The target is the co-chaperone DjlA N-terminal domain-containing protein from Nostocales.

Target sequence: MIYALGYAACRFYEAKINPLTSQATLAASQAESSLYLTTAIEQEVVMDRILIHVILAGNPGKTREQILSELQSLNLRPDSFAAIASNIQSPEPLESLLDRINSDFAVPLLAQCHKIAQMDGVITPEEAEVIAIITKKFS

Starting minibinder sequence: SKFKLFLKLRFKFILNIFKKYFKKVKKKGSKKKIKFAYKKFKKLVRRYKEYLDEELKKEVKEFFKEIKKAL

Predicted starting complex, target first:
Amino acid sequence: MIYALGYAACRFYEAKINPLTSQATLAASQAESSLYLTTAIEQEVVMDRILIHVILAGNPGKTREQILSELQSLNLRPDSFAAIASNIQSPEPLESLLDRINSDFAVPLLAQCHKIAQMDGVITPEEAEVIAIITKKFS
Amino acid sequence: SKFKLFLKLRFKFILNIFKKYFKKVKKKGSKKKIKFAYKKFKKLVRRYKEYLDEELKKEVKEFFKEIKKAL
Repeated sequence: MIYALGYAACRFYEAKINPLTSQATLAASQAESSLYLTTAIEQEVVMDRILIHVILAGNPGKTREQILSELQSLNLRPDSFAAIASNIQSPEPLESLLDRINSDFAVPLLAQCHKIAQMDGVITPEEAEVIAIITKKFS
Repeated sequence: SKFKLFLKLRFKFILNIFKKYFKKVKKKGSKKKIKFAYKKFKKLVRRYKEYLDEELKKEVKEFFKEIKKAL
């Protein structure tokens, strides 16, 4: 209950503040304000959804059921599993997600995409295409 | 699996964000902002705790100690 109340207040504040601070980068507004932390948390959620596109592209020969079975084997908490599973089954369009990324997070996003894609020592054509789209967006 | 690496990378990224935020709000002495960060970070750790390696677990424990000293 306490977490839900604080979470709702943070989301409301983000919705209100976005037009007021849109002219400043996250770096310029990131001093000691709670807006910095709530903005970074929301950015992390968008980045998670983008990284799932890279994971899906790394498994081009697997069905959604096979990928979900791998996720299930991690024994995640039900709410964590449901959130990731939803993004596997019905991913938001990559271009829409990229439009929501603050440019301050582009470098770490790309670094993480590359780490995930290179984990197996082989980058699939599908992974390369996703990474190329992300790279072009922020170049 | 790539999901395990994904979870670790996401946690490490946001941990660094919390550390940067905490350092700044501690310098200003805002207990309200420190409590806000503590509550948010605790929820995050609960979500990821099964996927933290021993180095990350130690880092998290040390960070909690630092936050609690500031409360």

Every structure and binding outcome described here is a computational prediction, not a measurement.

The first candidate, F13W + E50K, is predicted to weaken binding relative to the starting design, which remains the reference. In binder helix 1, Phe13 lies against the target's Glu44, Met47, Phe105 and Pro108. The bulkier Trp loses Pro108, and binder Arg10 loses its salt bridge to target Glu44, suggesting crowding. Lys50, in helix 2, only grazes the target.

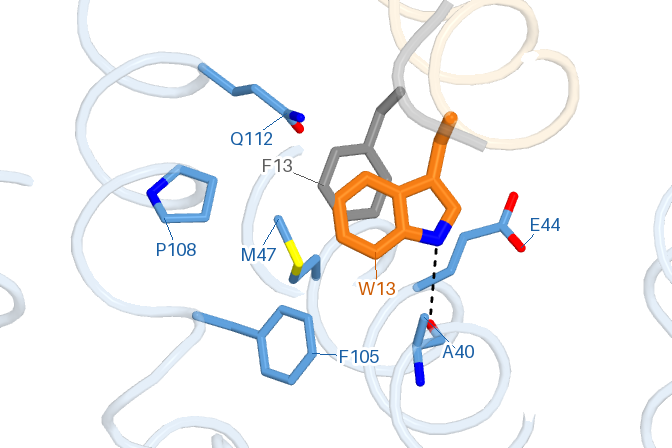
F13W near target Met47, Phe105 and Pro108, with the old side chain gray, the new one orange and target residues blue. Each close-up shows one of several predicted models, with close polar atoms joined by dashes; the text follows the consensus of the predictions, so the two can differ.

With L7R + K28Y, predicted binding also weakens. Both replacements add contacts from helix 1: Arg7 forms a salt bridge with target Asp48, and Tyr28 reaches target Leu26 and Gln30. However, the pose shifts, and binder Lys2 and Phe3 lose some of their contacts, which may offset the gains.

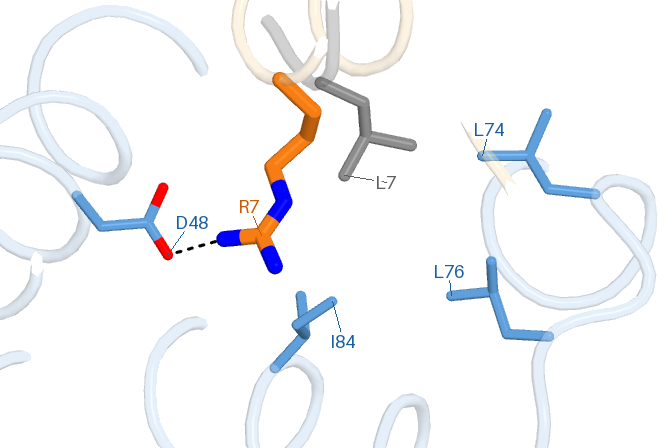
L7R with target Asp48, Leu74, Leu76 and Ile84.

R10Y + K39G is predicted to weaken binding greatly. The model cannot place this binder reliably, so its contacts are unknown. Tyr10 gives up the charge that paired with target Glu44 and Asp48, while Gly39, at a position without stable target contact, could destabilize helix 2.

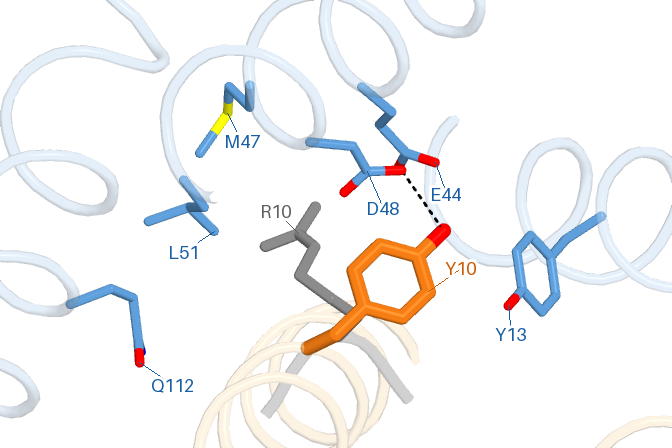
R10Y with target Glu44, Asp48, Leu51 and Gln112.

For F18P + F36L, the prediction is much weaker binding. The binder's Phe18 and Phe36, one from each helix, both cover target Leu37 in the reference. No dependable complex emerges here. Proline may disrupt helix 1, though the smaller Leu36 could also contribute.

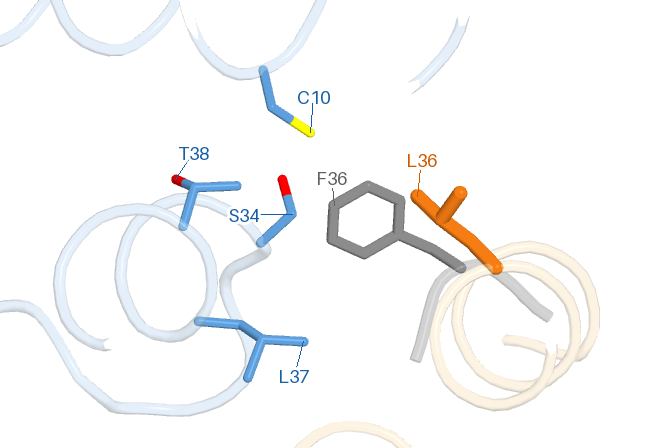
F36L overlaid on the reference pose, near target Ser34, Leu37 and Thr38.

R10A + K20R + R47V is expected to weaken binding severely. Again the binder's placement is uncertain. Ala10 can neither pair with the target's acids nor fill the space beside them. Binder Lys20 in helix 1 and Arg47 in helix 2 make only marginal contacts beforehand, but their replacements cannot be excluded as causes.

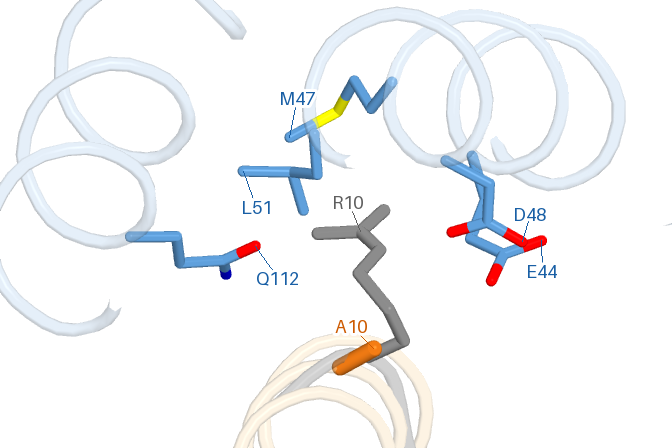
R10A overlaid on the reference pose, near target Glu44 and Asp48.

A large predicted weakening follows K4Y + L9Q. In the reference, helix 1 sets Lys4 against target Leu74, and Leu9 against target Gln112, Lys115 and Ile116. A polar Gln may suit that partly hydrophobic surface poorly, but no trustworthy pose is available to show it.

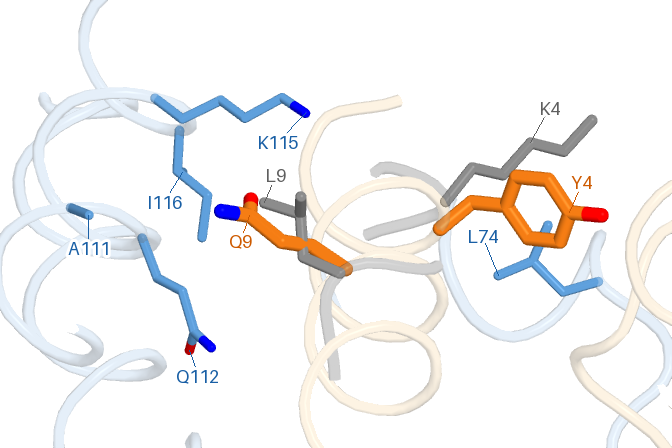
L9Q and K4Y with target Leu74, Gln112, Lys115 and Ile116.

R10Q + K28L is predicted to strengthen binding and becomes the reference. Binder Gln10 trades the two salt bridges for hydrogen bonds to target Asp48, Gln112 and the backbone of Glu44, and it rests against target Leu51. An amide both donates and accepts hydrogen bonds, which plausibly suits this site. Binder Phe18 also gains target Ile41. Leu28 makes no lasting target contact, although it could help indirectly by favoring the helix.

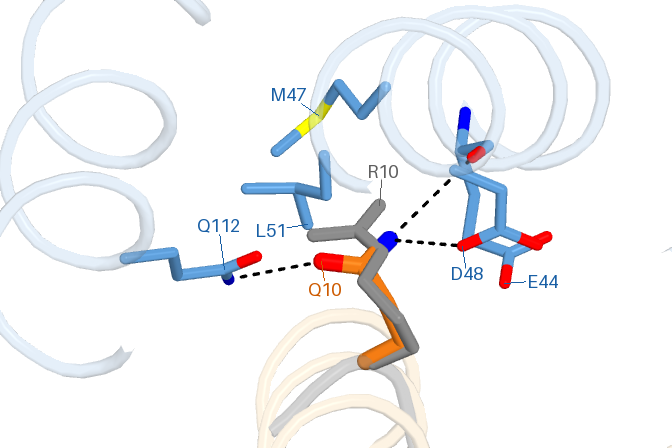
R10Q with target Glu44, Asp48, Leu51 and Gln112.

Predicted binding strengthens with F6M + R47K, and both replacements are carried forward. In helix 1, Met6 keeps the hydrophobic contacts of Phe6 with target Leu51, Ile52, Ile55 and Ile116 while leaving the charged Asp48. Its flexible chain may fit this patch more comfortably than a ring. From helix 2, Lys47 forms a salt bridge with target Glu44, which Arg47 only brushed. Either change could account for the gain.

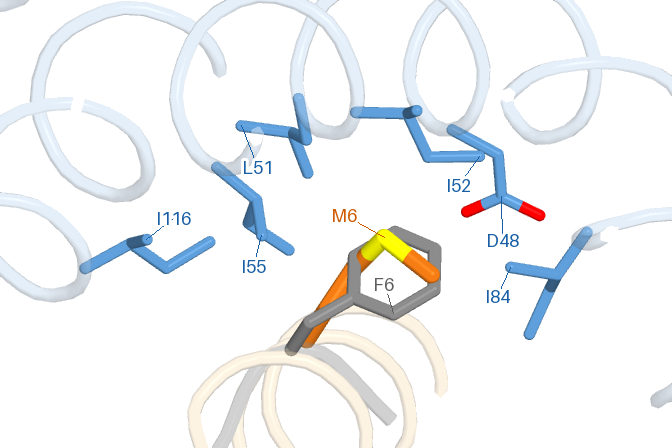
F6M with target Asp48, Leu51, Ile52, Ile55 and Ile116.

I17V + F36Q is predicted to weaken binding and is set aside. The shorter Val17 in helix 1 gains target Leu37 but no longer reaches Phe105. In helix 2, Gln36 gives up the contact that Phe36 made with target Leu37, and binder Phe18 loses target Ile41. Thinner hydrophobic cover is a likely explanation.

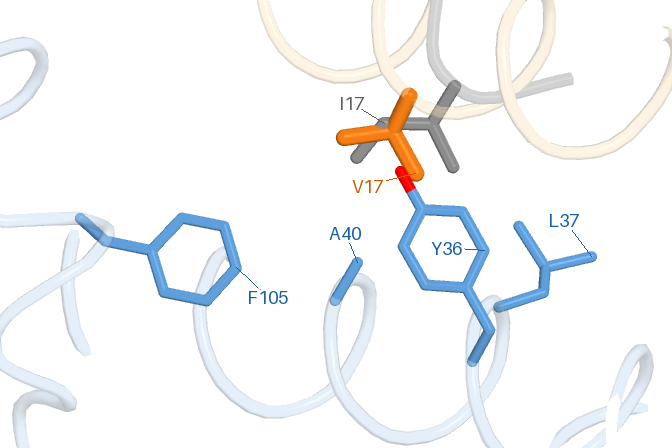
I17V with target Tyr36, Leu37, Ala40 and Phe105.

The candidate F13E + K47F is modelled to weaken binding sharply. No reliable pose is found. Binder Glu13 would bring a charge to the nonpolar patch of target Met47, Phe105 and Pro108, while binder Phe47 cannot keep the salt bridge to target Glu44. Both are plausible liabilities.

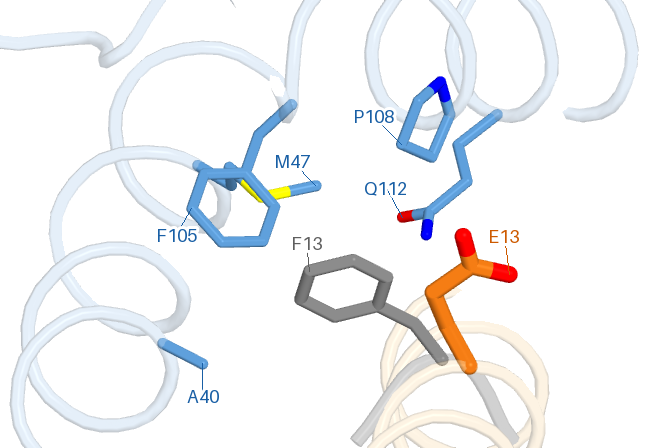
F13E overlaid on the reference pose, near target Met47, Phe105 and Pro108.

K4Y + Y48T leaves predicted binding about the same, so the reference stands. Binder Tyr4 lies against target Leu74 just as Lys4 does. In helix 2, Thr48 loses the hydrogen bond from Tyr48 to target Glu44 at little apparent cost. The tolerance of Tyr4 here points to L9Q as the likelier problem in their earlier pairing, though the background differs.

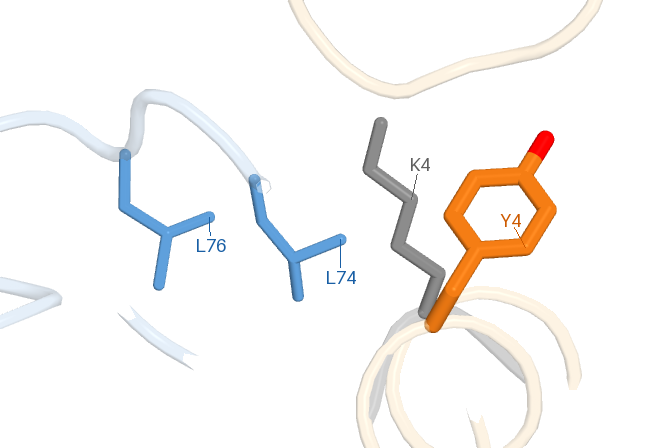
K4Y with target Leu74 and Leu76.

Under K2M + K47H, binding is predicted to weaken greatly. At the start of helix 1, Lys2 forms salt bridges with target Asp120 and Glu127 and a hydrogen bond to the backbone of Ile116. Met2 retains some packing but none of these bonds. Binder His47 exchanges the salt bridge with target Glu44 for a hydrogen bond to Arg77. Losing charge pairs at both sites probably explains the drop.

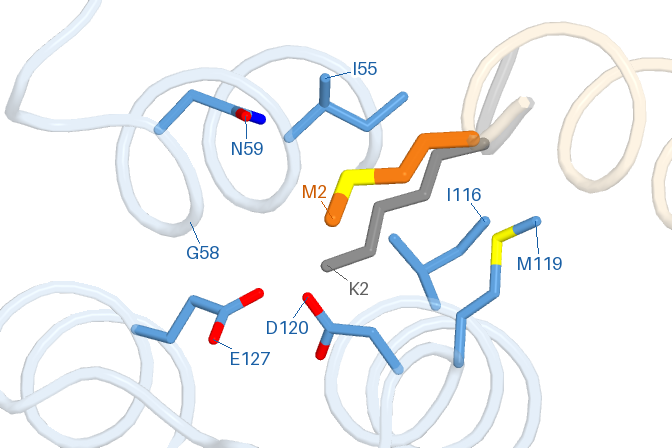
K2M with target Ile55, Ile116, Met119, Asp120 and Glu127.

Q10M + L28V is predicted to weaken binding, and neither replacement is kept. Binder Met10 touches target Glu44, Met47, Asp48, Leu51 and Gln112 but makes none of the hydrogen bonds of Gln10, suggesting that filling this site is not enough. Val28 stays off the target, though valine is less favorable in a helix than leucine.

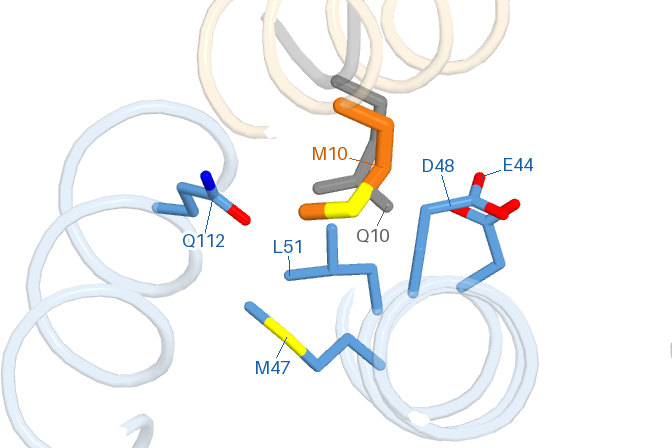
Q10M with target Glu44, Met47, Asp48, Leu51 and Gln112.

The prediction for L7M + I14M + Y51V is stronger binding, making it the new reference. In helix 1, Met7 settles against target Leu76 and Ile84, which Leu7 only skims, and Met14 adds target Glu44 to its contacts with Ala40 and Ile41. In helix 2, Val51 largely withdraws from target Leu76 and loses a hydrogen bond to the backbone of Arg77. Meanwhile, binder Glu50 meets target Asn75 and Leu76, and binder Lys47 gains a salt bridge with target Asp48. Methionine's reach and a closer fit of helix 2 may both contribute.

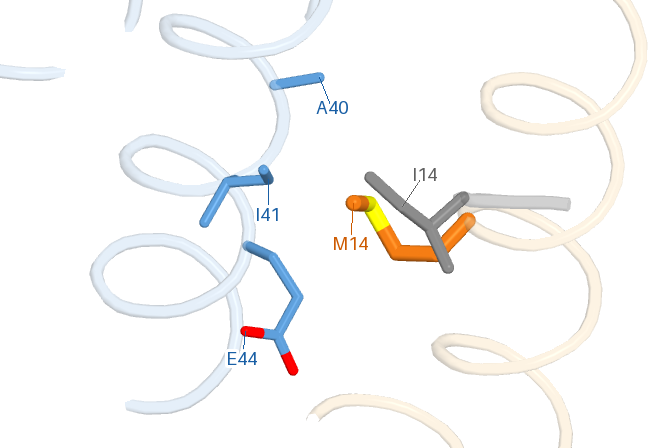
I14M with target Ala40, Ile41 and Glu44.

F18Y + Y21F + V25N, all in helix 1, brings essentially no change in predicted binding and is not adopted. Binder Tyr18 keeps target Leu37 but loses Ile41. Binder Phe21 adds target Glu32 to its neighbors, and binder Asn25 hydrogen-bonds to that residue's backbone. The gains and the loss may cancel.

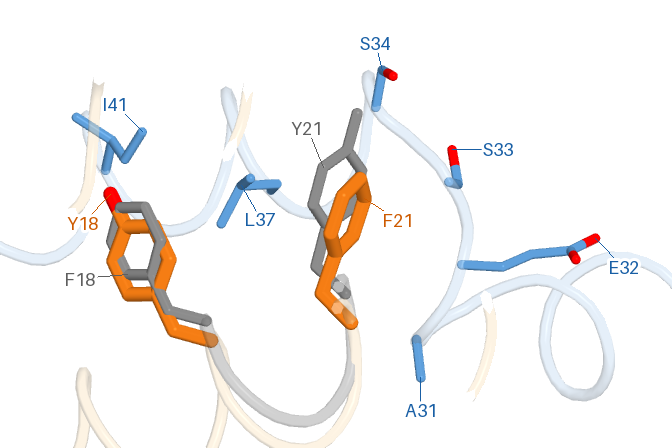
Y21F and F18Y with target Glu32, Ser33, Ser34, Leu37 and Ile41.

M6R + L28Q is expected to weaken binding, so the reference holds. Binder Arg6 forms a salt bridge with target Asp48 but loses Ile52, and it brings a charge close to target Leu51, Ile55 and Ile116. The bridge may not repay the cost of burying that charge. Binder Gln28 has no persistent target contact, so any effect it has is probably indirect.

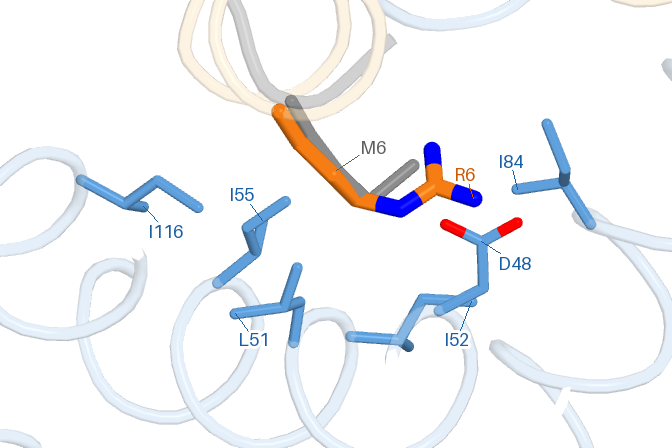
M6R with target Asp48, Leu51, Ile52, Ile55 and Ile116.

With Y21F + A37G, predicted binding is practically unchanged and the reference stays. Binder Phe21 keeps target Ser33 and Leu37 while losing Ser34. In helix 2, Gly37 is as marginal a neighbor of target Leu37 as Ala37 was. The hydroxyl of binder Tyr21 appears dispensable.

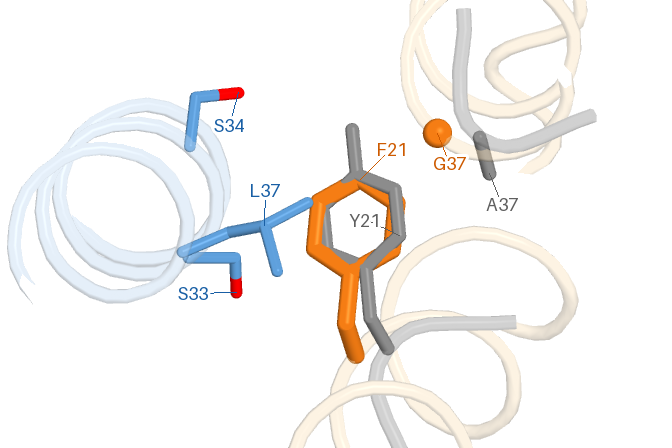
Y21F and A37G with target Ser33, Ser34 and Leu37.

The best design overall carries F6M + L7M + R10Q + I14M + K28L + R47K + Y51V. It has a confidently modelled interface and is predicted to bind much more strongly than the starting design.

Final sequence: SKFKLMMKLQFKFMLNIFKKYFKKVKKLGSKKKIKFAYKKFKKLVRKYKEVLDEELKKEVKEFFKEIKKAL

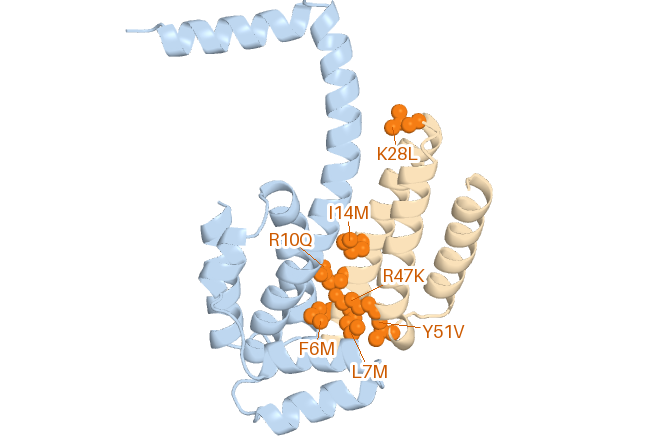
The final complex, with the target pale blue, the binder pale orange and side chains that differ from the start as orange spheres.

For this target, the predictions favor a largely hydrophobic face on binder helix 1, although replacements come in groups and single-position preferences are inferences. Binder Phe3, Met6 and Met7 cover the target's nonpolar surface around Leu51, Ile55, Leu76 and Ile84, while binder Leu5 and Leu9 meet target Ile116. Binder Phe13 suits target Met47, Phe105 and Pro108. Further along, binder Met14, Ile17, Phe18 and Phe36 cover target Leu37, Ala40 and Ile41, and position 21 accepts Tyr or Phe.

The favored polar residues on the binder are Lys2 for target Asp120 and Glu127, Gln10 for hydrogen bonds with target Glu44, Asp48 and Gln112, and Lys47 for target Glu44 and Asp48. Binder Leu28 is worth keeping, though no contact explains a benefit.

The predictions argue against arginine at binder positions 6 or 7, even when it reaches target Asp48. They also disfavor removing the positive charge at 2 or 47, placing Ala, Met or Tyr at 10, Trp or Glu at 13, or Gln at 9 or 36, and introducing proline within helix 1.